Q: One lysine on a target helix is ringed by antibody side chains in the starting model. The target is a (2Fe-2S) ferredoxin from Terriglobus and the binder an antibody Fv, numbered sequentially along each chain.

Target: MAVPERQILVCINERDPSASRPSCRNEGSKKLKDELKDLVKDAGLKGRVRVLETSCMDQCEHAAVCVVYPDNVWYSFVKAKDAEEIVQEHLLNNRPVEHLLHDNPANLAHAERRAEKRN

Starting Fv: VH: EVQLVESGGDLVKPGGSLKLSCAASGFTFHSFYMSWVRQTPDKRLEWVATIIKLGSRKYYPDTVKGRFTISRDNAKNTLYLQMSSLKSEDTAMYYCTREGDSEDDDGDFIVYWGQGTSVTVSS VL: NIMMTQSPSSLAVSAGEKVTMNCKSSQSTFDSDYGKYSLAWYQQKPGQSPKLLIYWASTRASGVPDRFTGSGSGTDFTLTISSVQTEDLAVYYCHQALDYKRRTFGGGTKLEIK

Predicted structure:
Amino acid sequence: MAVPERQILVCINERDPSASRPSCRNEGSKKLKDELKDLVKDAGLKGRVRVLETSCMDQCEHAAVCVVYPDNVWYSFVKAKDAEEIVQEHLLNNRPVEHLLHDNPANLAHAERRAEKRN
Amino acid sequence: EVQLVESGGDLVKPGGSLKLSCAASGFTFHSFYMSWVRQTPDKRLEWVATIIKLGSRKYYPDTVKGRFTISRDNAKNTLYLQMSSLKSEDTAMYYCTREGDSEDDDGDFIVYWGQGTSVTVSS
Amino acid sequence: NIMMTQSPSSLAVSAGEKVTMNCKSSQSTFDSDYGKYSLAWYQQKPGQSPKLLIYWASTRASGVPDRFTGSGSGTDFTLTISSVQTEDLAVYYCHQALDYKRRTFGGGTKLEIK
Repeated sequence: MAVPERQILVCINERDPSASRPSCRNEGSKKLKDELKDLVKDAGLKGRVRVLETSCMDQCEHAAVCVVYPDNVWYSFVKAKDAEEIVQEHLLNNRPVEHLLHDNPANLAHAERRAEKRN
Repeated sequence: EVQLVESGGDLVKPGGSLKLSCAASGFTFHSFYMSWVRQTPDKRLEWVATIIKLGSRKYYPDTVKGRFTISRDNAKNTLYLQMSSLKSEDTAMYYCTREGDSEDDDGDFIVYWGQGTSVTVSS
Repeated sequence: NIMMTQSPSSLAVSAGEKVTMNCKSSQSTFDSDYGKYSLAWYQQKPGQSPKLLIYWASTRASGVPDRFTGSGSGTDFTLTISSVQTEDLAVYYCHQALDYKRRTFGGGTKLEIK
């Protein structure tokens, strides 16, 4: 069995809902992972792209977070409703979804605001 | 401002077909899931279809599955409902609906409703 | 599919009175990803489209007066109007969006003002 061409890793780390620091599971990452798996299958990518769960990837202020390898493309503030764009644009057509990029200035500012609220 | 304007409602005979349209404006149409919800004469609300952003998945309750098809044309900012094998119980006001903004806390709920288009299925 | 049952089907009260109406789901609407109940209330005034009133069981939508209170957990939910106003004449629907792609509504509670 050949290795997949790509893997998308979805953080599913869960903190107590009363915790001050966000976690990906509490931002809907399990629904995101399930939707990605369905849409990867629908797009005919099963066997070429694998959807995997991970523990915390230490990007909690950006939750929910996922990353595509080998591309090393990190996505921030990802919701299940973003899954179709990731599959269609990035995984099928090699176009990273710009508005979800971890280093997008709007997302960096959003993460900073989250960190400020926690403190 | 978000506007949803339905059209295509009509009087049809049982077994007939009808295609409803919803013209969307005031928002980035392809960024949202869209749904049809109908209100029967007894004022009950019933969800009838949902389509995701690019249309690769569509969802229906068992009451209309196989008879209704939701679709969207993102270039024309238009949502559709193709109805076939119509029954008297399909008589209703059909609403085009949109969810909340995904950045907002209400993003999973229906926030915007059109004014509706009336469908009557009668002999 | 989650079935939603509302009671009573109708009621009439005088302005200023407290009103309570109920919604029961056939199974829990708890969303484990968000730690909240996926339960909303809609208000439909005569001749108008429905309007979102309460979401996540107890959060008031923007512009909704604080006399409207949503509560409940598990399968049992309540909408309370602490002091009914004449403009509150409407049908009220509960709604679940646990699977936001598949939605169900309660049968509605018609509120009349004497």

What surrounds that lysine?

A: It is the target's K81. VH Y33 and K53 rest against it, while VH E99 and D108 pair with its charge. Nearby, the CDR-H2 backbone hydrogen-bonds to target E84. All structures and outcomes here are computed, and none has been tested experimentally.

Q: What does the opening round, VL D33Y, do?

A: It is predicted to stabilize the complex and becomes the current lead. In CDR-L1, the aspartate forms a salt bridge with target R25, touches G28 and bonds to the K31 backbone. The tyrosine instead lies against K30 and K31 and hydrogen-bonds to D34. Those long lysine stems plausibly suit an aromatic ring.

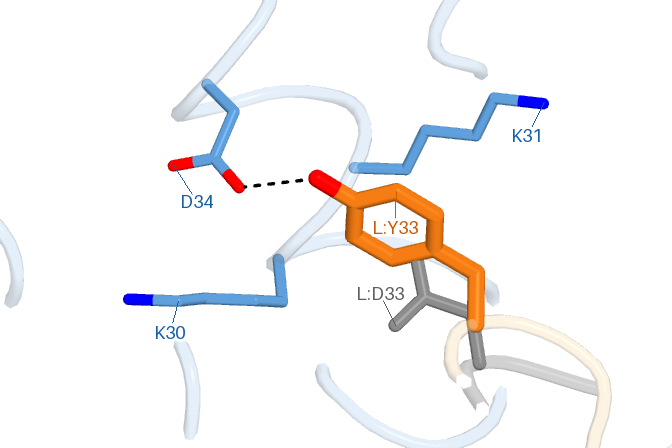
VL D33Y beside target K30, K31 and D34, with the old side chain gray, the new one orange and target residues blue. Each close-up shows one of several predicted models, with close polar atoms joined by dashes; the text follows the consensus of the predictions, so the two can differ.

Q: And VH E103D, in CDR-H3?

A: That is a poorer predicted binder than the current lead. The glutamate lies along target K79, A80 and K81, bonding to the backbone at A80 and K81. Aspartate, one carbon shorter, makes no lasting contact, probably for lack of reach. VH D104 also loses its salt bridge to target K79.

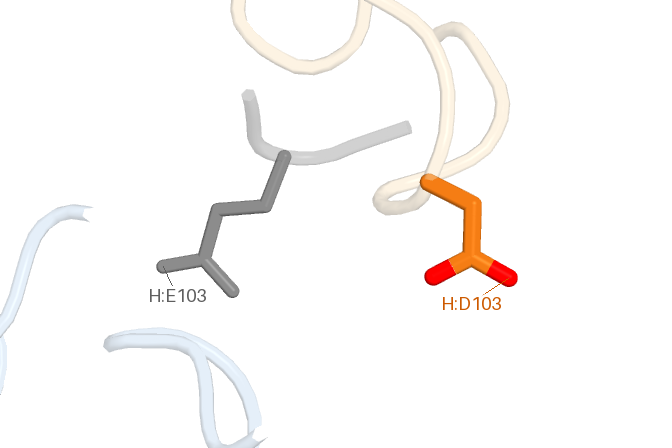
VH E103D, with no target residue near enough to draw.

Q: How does VH S56Y fare?

A: It is predicted to destabilize the complex severely. This CDR-H2 serine bonds to target E84 through both backbone and side chain, and touches Q88. With tyrosine, no reliable pose emerges, so crowding by the ring is only a likely explanation.

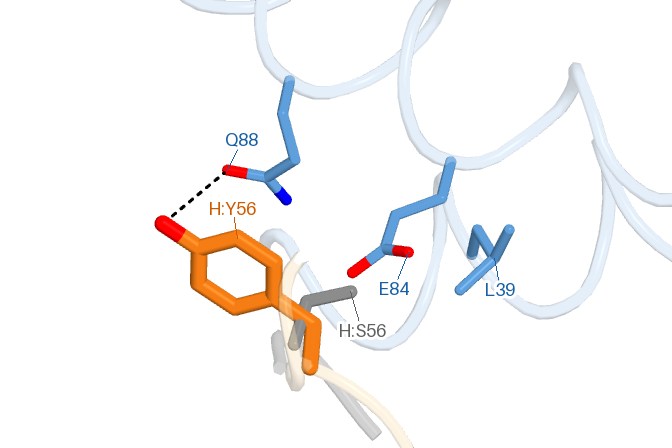
VH S56Y with target L39, E84 and Q88.

Q: What about VH E99W?

A: The result is a poorer predicted binder. The CDR-H3 glutamate sits against target K81 and forms a salt bridge with it, whereas tryptophan only grazes it. New contacts from VH G100 and S102 to K81 apparently cannot replace the charge pair.

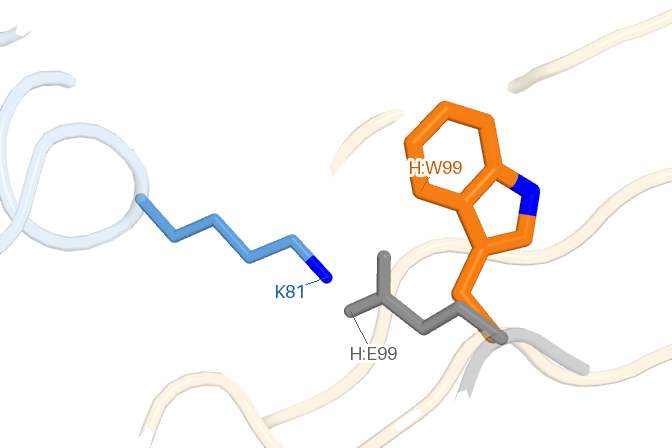
VH E99W with target K81.

Q: What happens with VH Y33F, in CDR-H1?

A: This swap is predicted to destabilize the complex. Both rings rest on target K81, so the direct contact does not explain the cost of removing the hydroxyl. Elsewhere, VH E103 loses contact with target K79 and A80, which may contribute.

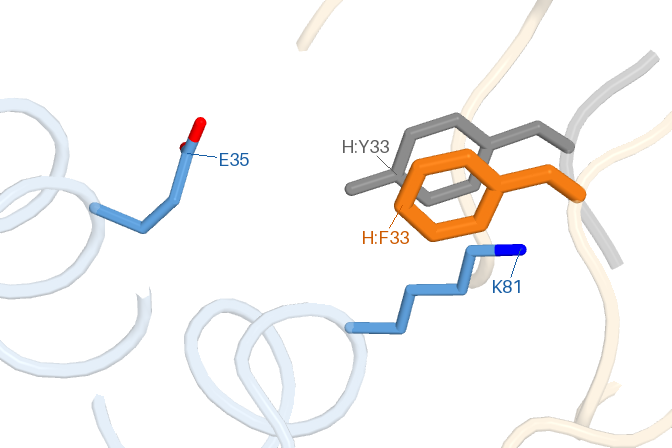
VH Y33F with target E35 and K81.

Q: And VH K53R + VH S102T together?

A: The pair makes a poorer predicted binder. In CDR-H2, arginine keeps the lysine's contacts with target K81, D82 and E84. In CDR-H3, threonine brushes K81 where serine has no stable contact. Neighboring VH E103 loses its target backbone bonds, a possible cause that cannot be assigned to either swap alone.

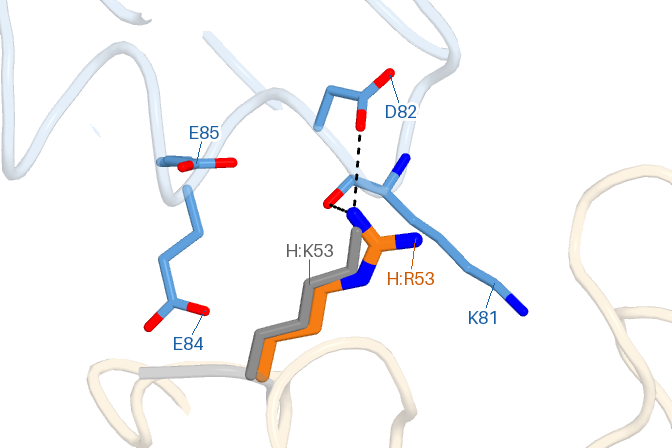
VH K53R with target K81, D82, E84 and E85.

Q: What does VH Y33I give?

A: A much poorer predicted binder. The tyrosine ring against target K81 gives way to a shorter, branched chain, and the model finds no convincing pose. Taken with the phenylalanine result, this suggests that both ring and hydroxyl matter.

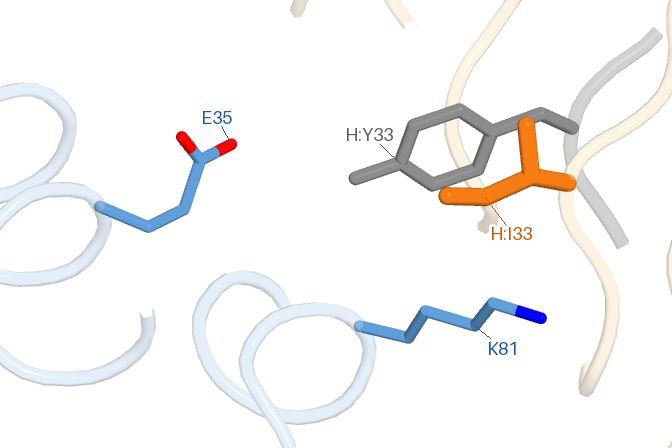
VH Y33I with target E35 and K81.

Q: How about VH L54V, in CDR-H2?

A: The swap is predicted to destabilize the complex sharply. Leucine covers target E84, E85 and Q88 while its backbone bonds to E84. The valine variant has no dependable pose. Being shorter and branched next to the backbone, valine may fit that helix face badly.

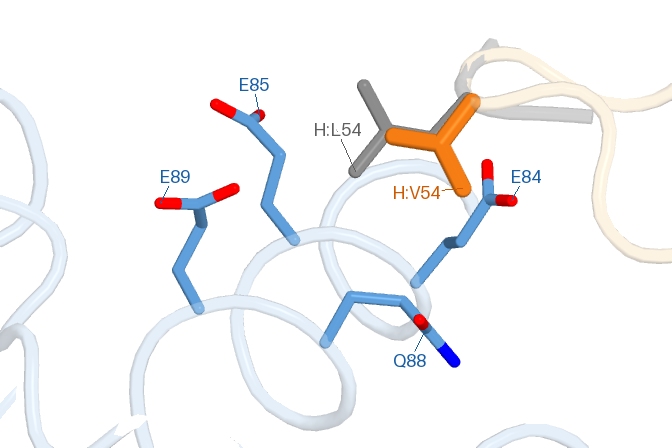
VH L54V with target E84, E85, Q88 and E89.

Q: And VH R57F, in the same loop?

A: It is a far poorer predicted binder, with no trustworthy placement on the target. Arginine lies along target D38, L39 and D42, bonding to the D38 backbone and pairing with D42's charge. Phenylalanine can form neither bond, which probably matters on so acidic a patch.

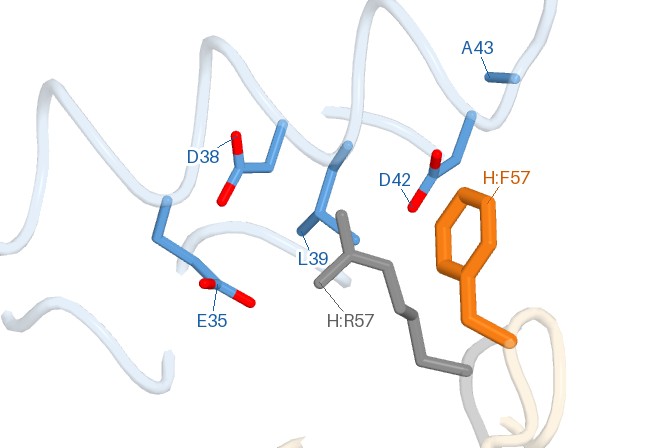
VH R57F with target E35, D38, L39 and D42.

Q: What comes of VH D106S + VL Y33D?

A: Together they are predicted to destabilize the complex greatly. VH 106, in CDR-H3, has no persistent target contact as either residue. The VL aspartate regains its salt bridge to target R25 but gives up tyrosine's contacts with K30 and D34. That reversal is the likelier cause, given the opening round, though the serine may add to it.

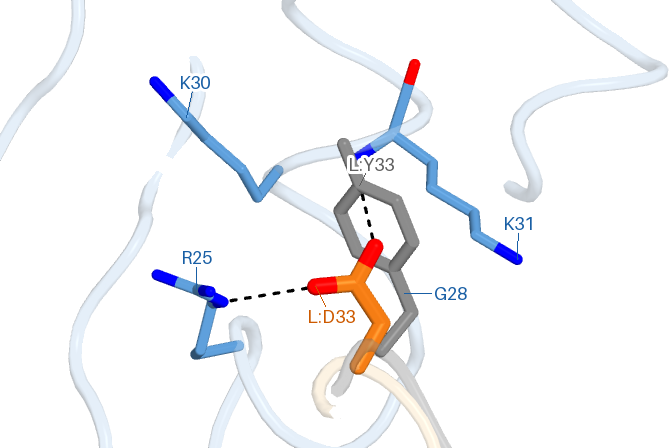
VL Y33D with target R25, G28, K30 and K31.

Q: What about VH E103R + VH G107D, both in CDR-H3?

A: Predicted binding is essentially unchanged, and the current lead stays. Arginine loses the glutamate's contacts with target K79 through K81 and finds no steady partner. Aspartate keeps glycine's backbone bond to K81 and adds packing and a salt bridge there. Gain and loss may cancel.

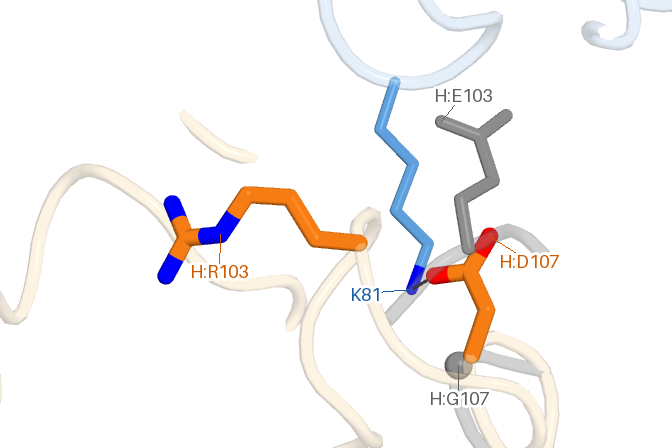
VH E103R + VH G107D with target K81.

Q: And VH K53R + VL Y33W?

A: This combination is a much poorer predicted binder. It replaces the lysine that pairs with target D82 and the tyrosine that bonds to D34, and no credible pose results. Since VH K53R keeps its contacts in its earlier pairing, the bulky tryptophan is a suspect, but neither swap is tested alone.

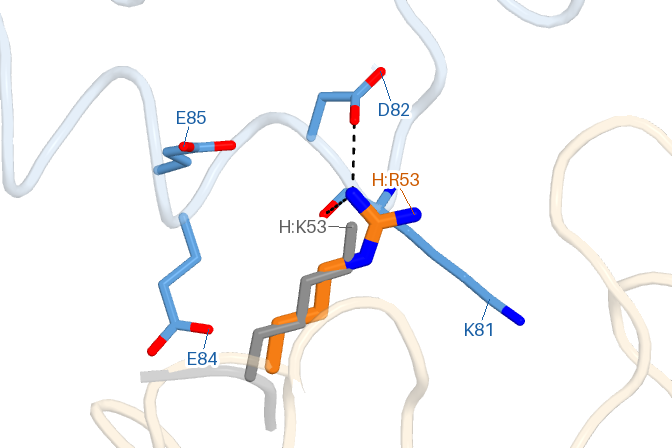
VH K53R with target K81, D82, E84 and E85.

Q: How does VH I52S + VH E103R turn out?

A: It is a better predicted binder and becomes the current lead, retaining VL D33Y. In CDR-H2, isoleucine only rests against target E84, while serine hydrogen-bonds to it, a natural match for a carboxylate. Arginine trades glutamate's contacts with target K79 through K81 for a bond to the target's H99 backbone. VH K53 also gains a salt bridge with E85. The swaps arrive together, so they share the credit.

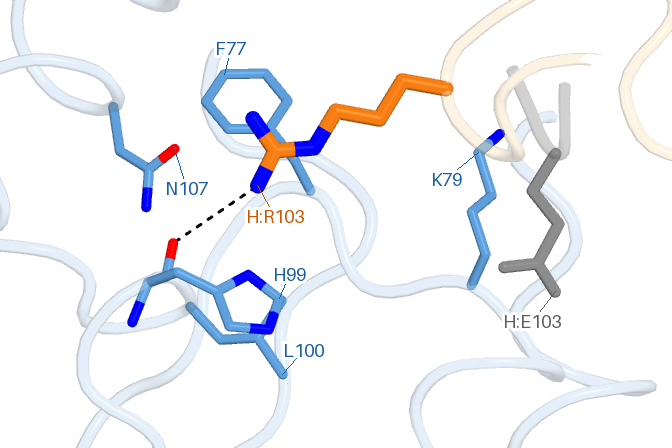
VH E103R with target F77, K79, H99, L100 and N107.

Q: What does VH D108E do?

A: It is neither a better nor a poorer predicted binder, so the current lead stands. The CDR-H3 aspartate forms salt bridges with target K31 and K81, and the longer glutamate keeps only the one to K31. Perhaps VH E99 balances K81 well enough.

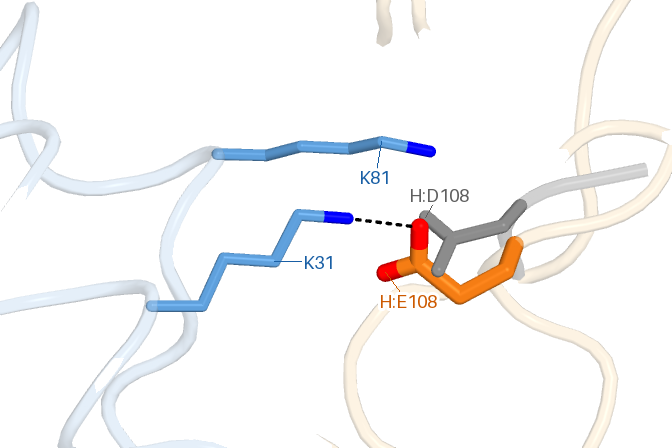
VH D108E with target K31 and K81.

Q: And VH L54I + VL Y33L?

A: They are predicted to destabilize the complex heavily. Isoleucine keeps leucine's contacts with target E84, E85 and Q88. The VL leucine touches target G28 and K31 but loses K30 and the bond to D34, and VH G107 loses its bond to K81. The contacts point toward the missing tyrosine, though isoleucine, branched like valine, may also fit less well.

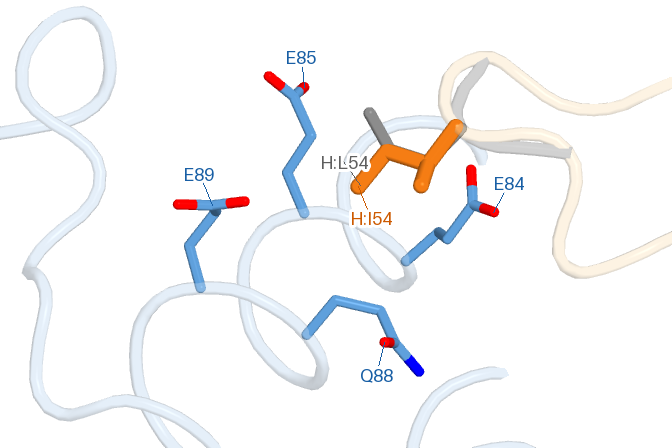
VH L54I with target E84, E85, Q88 and E89.

Q: Which design comes out best overall?

A: The one carrying VH I52S + VH E103R + VL D33Y. It is a far better predicted binder than the start, with a confidently modelled interface.

Its sequences: VH: EVQLVESGGDLVKPGGSLKLSCAASGFTFHSFYMSWVRQTPDKRLEWVATISKLGSRKYYPDTVKGRFTISRDNAKNTLYLQMSSLKSEDTAMYYCTREGDSRDDDGDFIVYWGQGTSVTVSS VL: NIMMTQSPSSLAVSAGEKVTMNCKSSQSTFDSYYGKYSLAWYQQKPGQSPKLLIYWASTRASGVPDRFTGSGSGTDFTLTISSVQTEDLAVYYCHQALDYKRRTFGGGTKLEIK

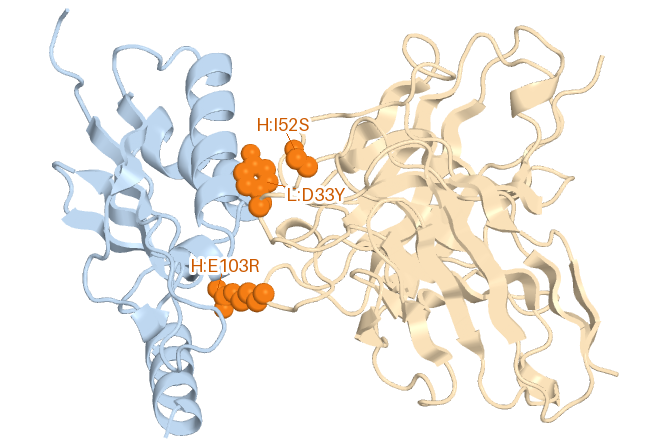
The whole final complex, with the target pale blue, the binder pale orange and side chains that differ from the start as orange spheres.

Q: So what does this target want from a binder?

A: The predictions favor surrounding target K81 with tyrosine at VH 33 and acidic side chains, particularly glutamate at VH 99. VH 108 tolerates either acid. Against the acidic helix bearing D82, E84 and E85, they favor CDR-H2 backbone bonds, lysine at VH 53, leucine at VH 54 and a small serine at VH 56. Serine at VH 52 is favored together with arginine at VH 103. Target D42 suits arginine at VH 57, and the K30, K31 and D34 patch suits tyrosine at VL 33, which offers both a flat ring and a hydrogen bond.

The predictions argue against aromatic rings at VH 56, 57 and 99, shorter side chains such as valine at VH 54 or aspartate at VH 103, and replacing the tyrosine at position 33 of either chain.